# Side-chain requirements for a minibinder against a Dps-family protein

The target is a DNA-binding ferritin-like protein of the Dps family from Saccharothrix coeruleofusca. Its largely helical site comprises a basic stretch near the N-terminus, a central hydrophobic patch and a tyrosine-bearing helix near the C-terminus.

Target sequence: MGIRDIIEGKKHWRAHVARVKALPPDYRIVYGEIQKYFFKVGPVNLPDGRLLSGIVDFFEEGAAAGRPVLELVGHDVAAFCDDLIKDSPTYTDIYRASLGGEPGKTS

The starting design is a 71-residue minibinder that meets this site with two helices.

Starting sequence: SPELDNLIEALKEAIIKQILYLIIDIYEYKNNKPDKEEILEEIAFDLDMLILLIRLYIAVVIVKEEEEQNQ

Structure prediction before any mutation:
Amino acid sequence: MGIRDIIEGKKHWRAHVARVKALPPDYRIVYGEIQKYFFKVGPVNLPDGRLLSGIVDFFEEGAAAGRPVLELVGHDVAAFCDDLIKDSPTYTDIYRASLGGEPGKTS
Amino acid sequence: SPELDNLIEALKEAIIKQILYLIIDIYEYKNNKPDKEEILEEIAFDLDMLILLIRLYIAVVIVKEEEEQNQ
Repeated sequence: MGIRDIIEGKKHWRAHVARVKALPPDYRIVYGEIQKYFFKVGPVNLPDGRLLSGIVDFFEEGAAAGRPVLELVGHDVAAFCDDLIKDSPTYTDIYRASLGGEPGKTS
Repeated sequence: SPELDNLIEALKEAIIKQILYLIIDIYEYKNNKPDKEEILEEIAFDLDMLILLIRLYIAVVIVKEEEEQNQ
């Protein structure tokens, strides 16, 4: 891990932020809510950046098609987010396992 | 378990990278001239990510230790 890798990572993240800021205002607001939600529930795949960049890909397509953002995600943003991460463990899932098992236990 | 060990090592590496990102943010903030609001937003994001990575790391370590204690 060299300093060049770290600088490259910052450039990549800043390019991502620039994409978000280029979205229409309604999309930017919902993106902010999605990002906040993911940091709250903590899916294991959040840190690699692909989840967030995939959301921007989806939003760019919807905005280009002239669609209102709530037609894309629905009015229940948390349900939309839950569907996106349903195949990934979350921070909450890990904590429940560490406290002695999941609520729907079958052991 | 090999999966938990691999995840722990990946999380350690990600935490180190995230700390370095935050150091770069602080350096840029101190060198002023850019939009300070944008740099503060980046600091907040990098700090949120660091906190998340630490929480994930701790949770995974606890699960691994509980596996070892329940043998």

All structures and binding effects described here are computed rather than measured. Each step modifies the incumbent, the best design so far, and its edits are carried forward only if the result scores above it. Target residues are labelled as such; all others belong to the binder.

## The basic stretch and central patch

The first step, D25->S/E42->V, leaves predicted affinity about level. S25 replaces a salt bridge to target K10 with a hydrogen bond, while V42 gives up bridges to target K10 and R14 and rests against target R14 and V17. New bridges from E28 and E38 may compensate.

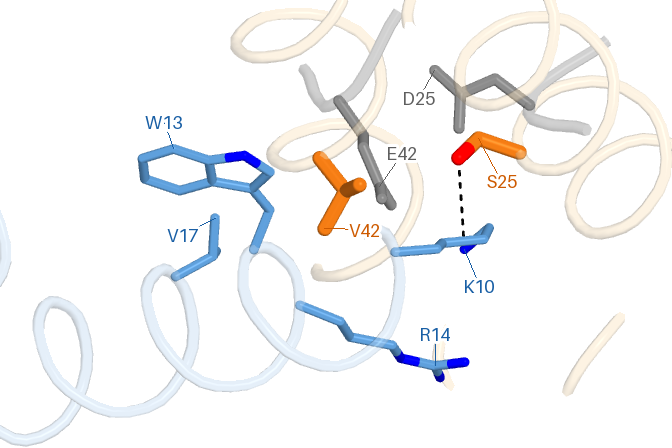
D25->S/E42->V beside target K10, W13, R14 and V17, with old side chains gray, new ones orange and target residues blue. Only one of the repeated predictions is pictured each time, with dashes for its possible hydrogen bonds; the text goes by what most predictions agree on, which may be fewer bonds.

With D48->H/E66->M, predicted binding is essentially unchanged. H48 still touches target F39, and M66 target S98, suggesting that neither contact needs an acid.

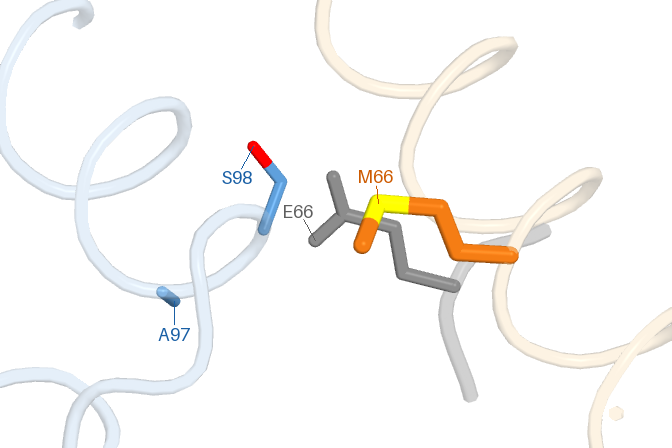
E66->M beside target A97 and S98.

L7->N/E28->H/E41->Q/L56->K gives a far poorer predicted binder. Positions 28 and 41 lose their salt bridges to target R14 and K21. K56 hydrogen-bonds to the backbone of target V44, but brings charge where leucine made nonpolar contact. Either change could be costly, as could N7, although it has no steady target contact.

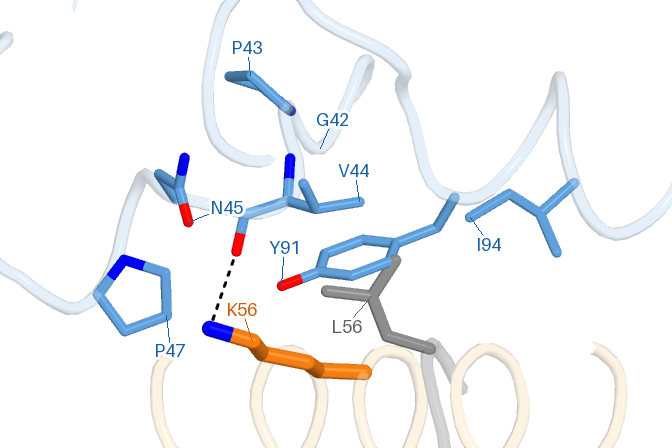
L56->K near target V44, Y91 and I94.

D48->K/L52->H is predicted to bind better and becomes the incumbent. K48 stays against target F39. H52 preserves leucine's contacts with target F39, G42 and L46, reaches target P47 and hydrogen-bonds to the backbone of target P43. A polar ring plausibly suits this mixture of nonpolar side chains and accessible backbone, though neither edit is tested alone.

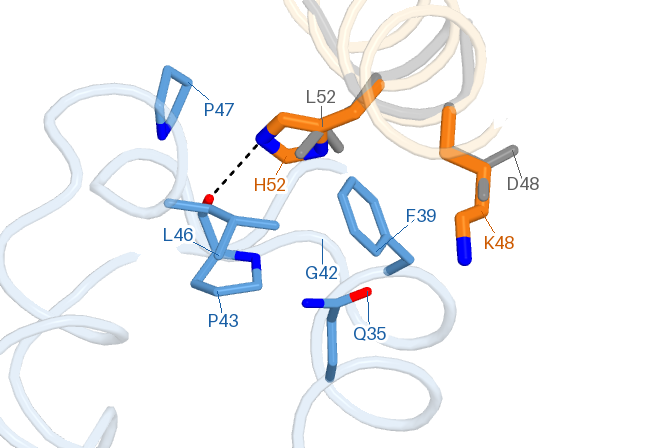
D48->K/L52->H among target Q35, F39, G42, P43, L46 and P47.

After L20->V/K48->W, predicted affinity falls sharply. V20 and W48 retain their partners, target I6 and F39, but I24 loses target I6, E42 loses target W13 and F45 loses target L52. The bulky tryptophan may displace neighbouring packing.

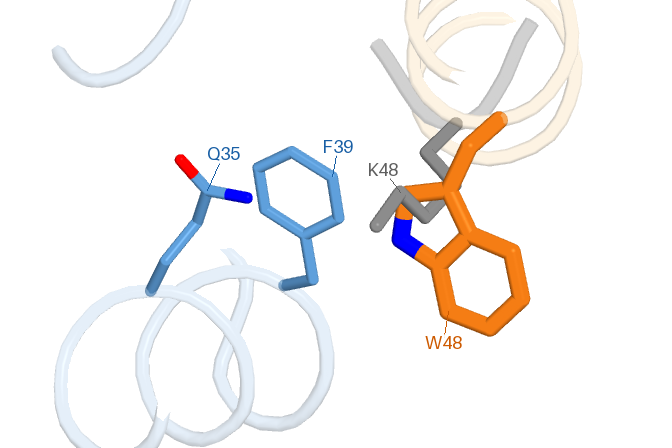
K48->W beside target Q35 and F39.

The step E28->M/E42->K scores far below the incumbent. The binder cannot be placed reliably, so its new contacts are unknown. The original glutamates pair with target R14, and E42 also with target K10, making repulsion of the new lysine a reasonable inference.

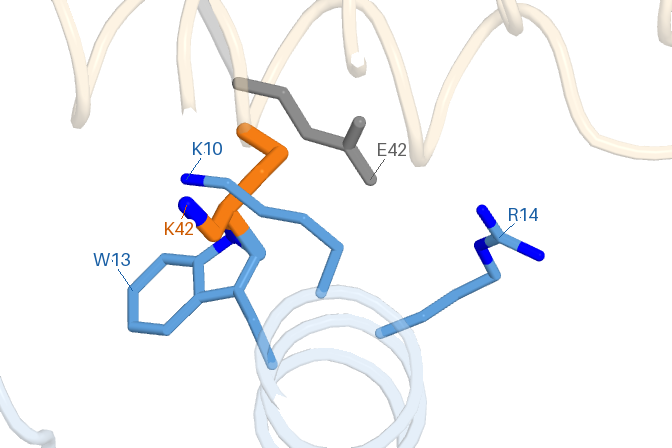
E42->K with target K10, W13 and R14.

For K17->N/E42->Q/D46->P/L53->E, predicted affinity is much lower. Positions 42 and 46 surrender their salt bridges to the basic stretch, N17 only grazes target I6, and E53 sets a charge against target P47. Proline may also distort the binder's second helix, so several causes are possible.

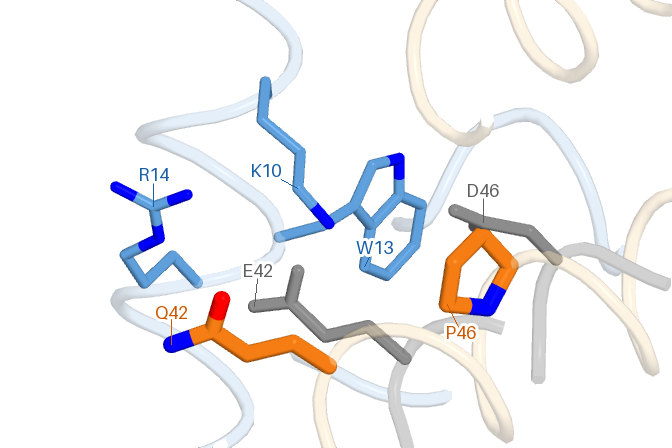
E42->Q/D46->P facing target K10, W13 and R14.

## The tyrosine-bearing helix and the wider interface

A59->L/V63->L is a better predicted binder and takes over as incumbent. Where alanine scarcely reaches target Y91, I94 and Y95, L59 lies against them. L63 adds target A97 to existing contacts with target I94 and S98, and H52 gains a hydrogen bond to target Y91. The longer nonpolar side chains probably fill space along this helix.

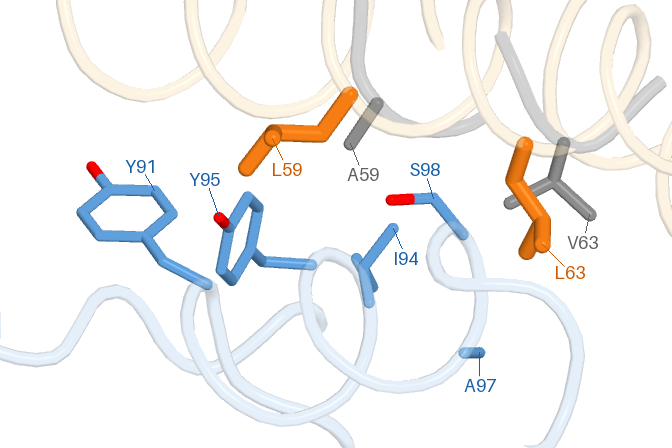
A59->L/V63->L along target Y91, I94, Y95, A97 and S98.

With I23->S/L59->S, predicted affinity falls steeply. S59 keeps target I94 but loses the tyrosines, and H52 also parts from target Y91. This fits a benefit from nonpolar bulk at position 59, although S23, without steady target contact, might weaken the binder's fold.

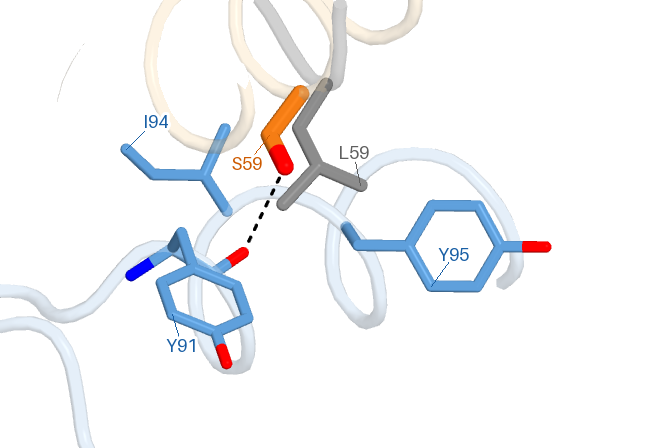
L59->S beside target Y91, I94 and Y95.

A10->E/K48->G/L59->S/E66->Y is predicted to bind far worse. G48 loses lysine's hydrogen bond to target Q35 and most contact with target F39, while S59 no longer reaches target Y91. Added contacts, including Y66 with target G101, apparently cannot compensate.

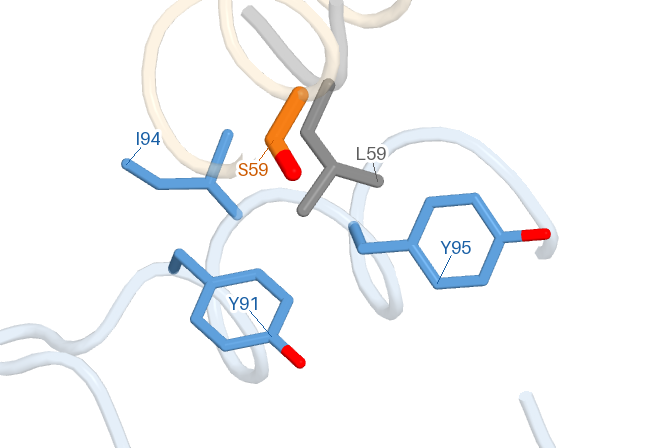
L59->S facing target Y91, I94 and Y95.

The next step, Y21->F/D25->I/M49->L/L63->Y, yields a much poorer predicted binder. F21 and Y63 keep their predecessors' partners. I25, however, cannot form a salt bridge with target K10, and L49 holds target F39 while losing target L46 and P47. Methionine's flexible reach may suit the central patch better than a branched side chain.

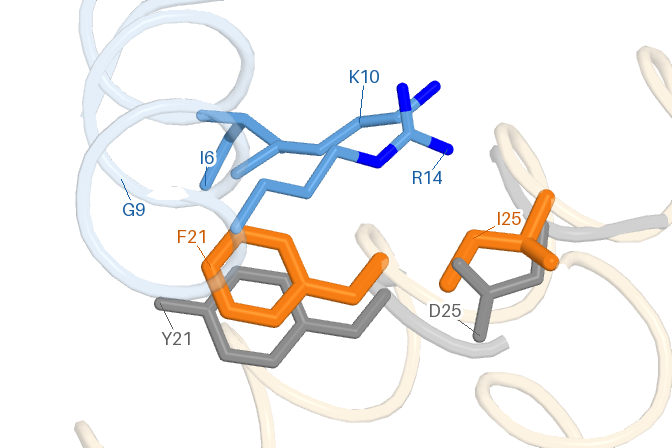
Y21->F/D25->I near target I6, G9, K10 and R14.

Predicted affinity for K48->G/R55->K is far lower. K55 touches target Y91 as arginine does, whereas G48 again gives up target Q35 and nearly all of target F39. Glycine, which also tends to destabilize helices, is the likelier cause, though it is never isolated.

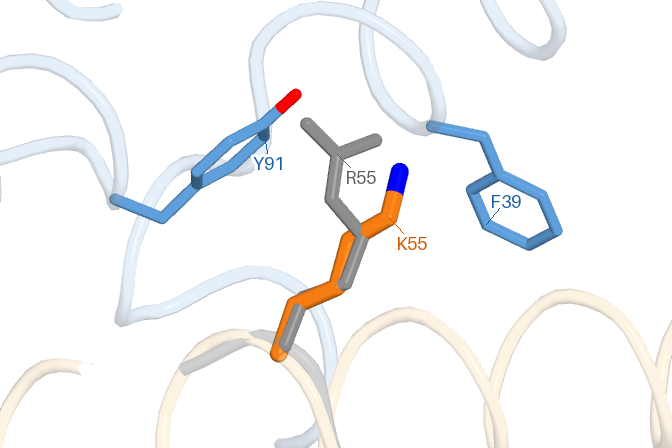
R55->K beside target F39 and Y91.

With I24->V/R55->F/L56->Q/I62->A, predicted affinity rises, and this design becomes the incumbent. Q56 leaves target V44, keeps target Y91 and hydrogen-bonds with target Y95, a suitable partner for an amide. V24 retains target I6, while F55 and A62 make no lasting target contact. On the binder's first helix, L7 now meets target V44 and Y91, and L11 meets target Y91. The gain may reflect this broader rearrangement.

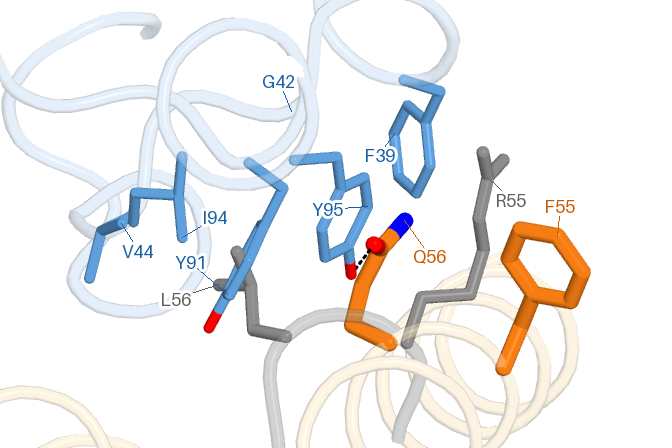
R55->F/L56->Q among target F39, V44, Y91, I94 and Y95.

L7->M/L11->T/D25->A/Q56->L scores below the incumbent. L56 returns to target V44 and forfeits hydrogen bonding with target Y95, while M7, T11 and V60 all lose target Y91. Disengagement from the tyrosines is a plausible cause, confounded by A25 losing the salt bridge to target K10.

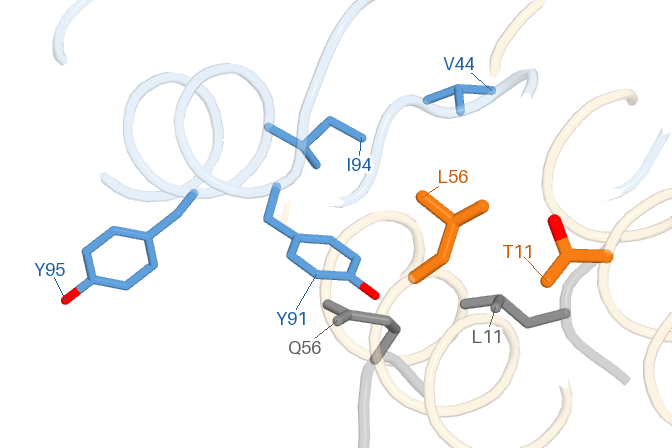
L11->T/Q56->L near target V44, Y91, I94 and Y95.

## Aromatic contacts and the interface margins

F45->A/L63->V is predicted to bind worse. Phenylalanine spans target W13, Q35 and F39, whereas alanine reaches only the tryptophan. V63 keeps target Y95 and S98, but K48, L53 and V60 each lose contact elsewhere, suggesting looser packing along the binder's second helix.

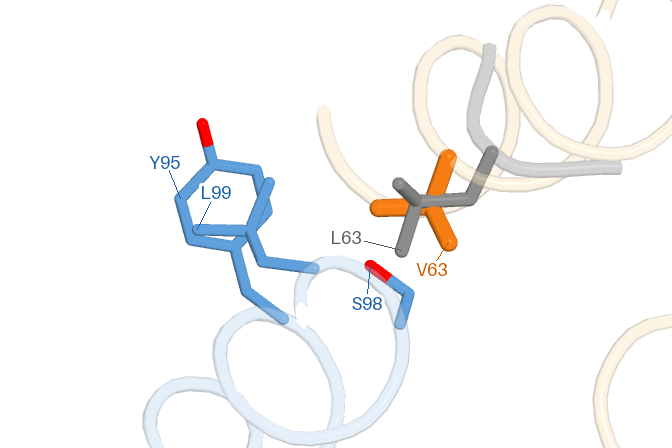
L63->V beside target Y95, S98 and L99.

L20->G/P34->M scores about level with the incumbent. G20 largely withdraws from target I6, and M34, in a loop, merely brushes target R14. This tolerance at position 20 hints that tryptophan drives the earlier L20->V/K48->W result, although the backgrounds differ.

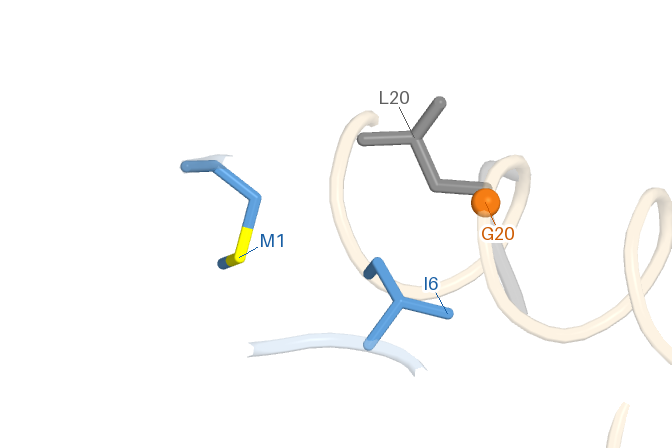
L20->G near target M1 and I6.

After E28->L/F45->H, predicted affinity is much the same. L28 drops the salt bridge to target R14, and H45 retains only target W13. Alanine has that same partner, so the contacts at position 45 do not explain the different outcomes; a ring may help, or the earlier edit at position 63 may matter.

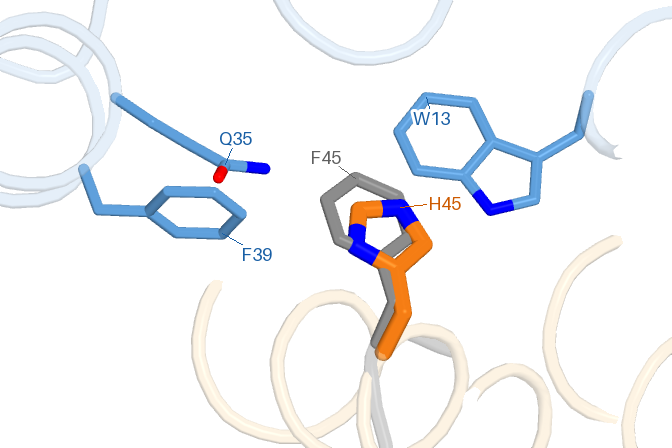
F45->H beside target W13, Q35 and F39.

L11->I/E38->P is a far poorer predicted binder. I11 still touches target Y91, but Q56 loses a hydrogen bond to target Y95 and V60 separates from that tyrosine. Position 38 has no steady target contact before or after, so proline may act by disturbing the helix; isoleucine's branching could also alter packing.

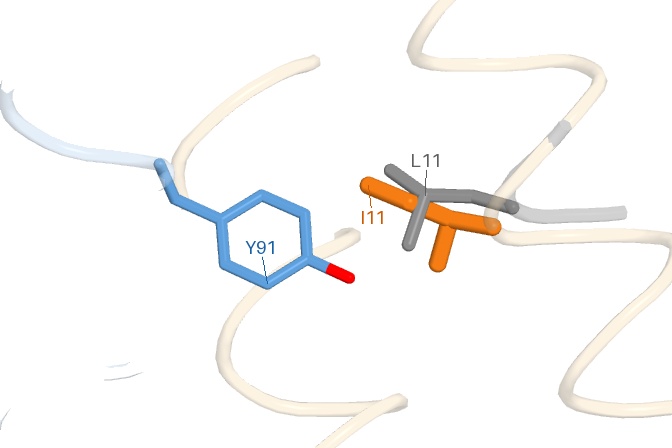
L11->I beside target Y91.

## The interface as a whole

The best design carries I24->V/D48->K/L52->H/R55->F/L56->Q/A59->L/I62->A/V63->L. It is predicted to bind far better than the start, with a confidently modelled interface.

Final sequence: SPELDNLIEALKEAIIKQILYLIVDIYEYKNNKPDKEEILEEIAFDLKMLIHLIFQYILVVALKEEEEQNQ

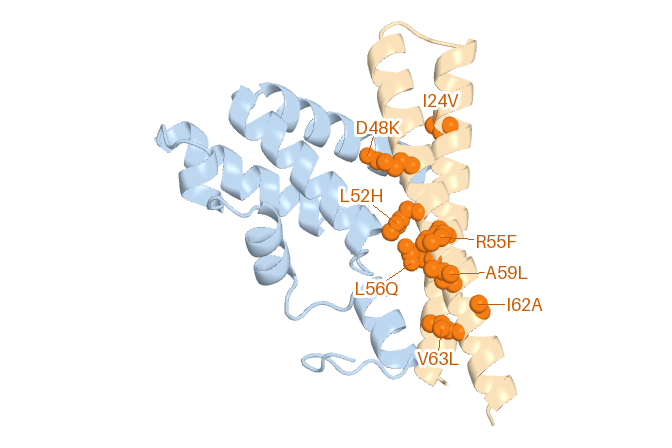
The final complex, with the target pale blue, the binder pale orange and side chains that differ from the start as orange spheres.

Because every step combines edits, preferences at individual positions remain inferences. At the target's tyrosine-bearing helix, the predictions favor leucines at binder positions 7, 11, 59 and 63 around a hydrogen-bonding glutamine at 56. Around target F39, they favor lysine at 48, flexible methionine at 49 and histidine at 52, with a ring at 45 against target W13. Opposite target K10 and R14, they favor an acidic surface drawn from positions 25, 28, 42 and 46, although some individual salt bridges are dispensable.

Binder positions 20 and 66 appear more tolerant. The predictions argue against lysine at 42 or 56, glycine or tryptophan at 48, serine at 59 and proline within the second helix.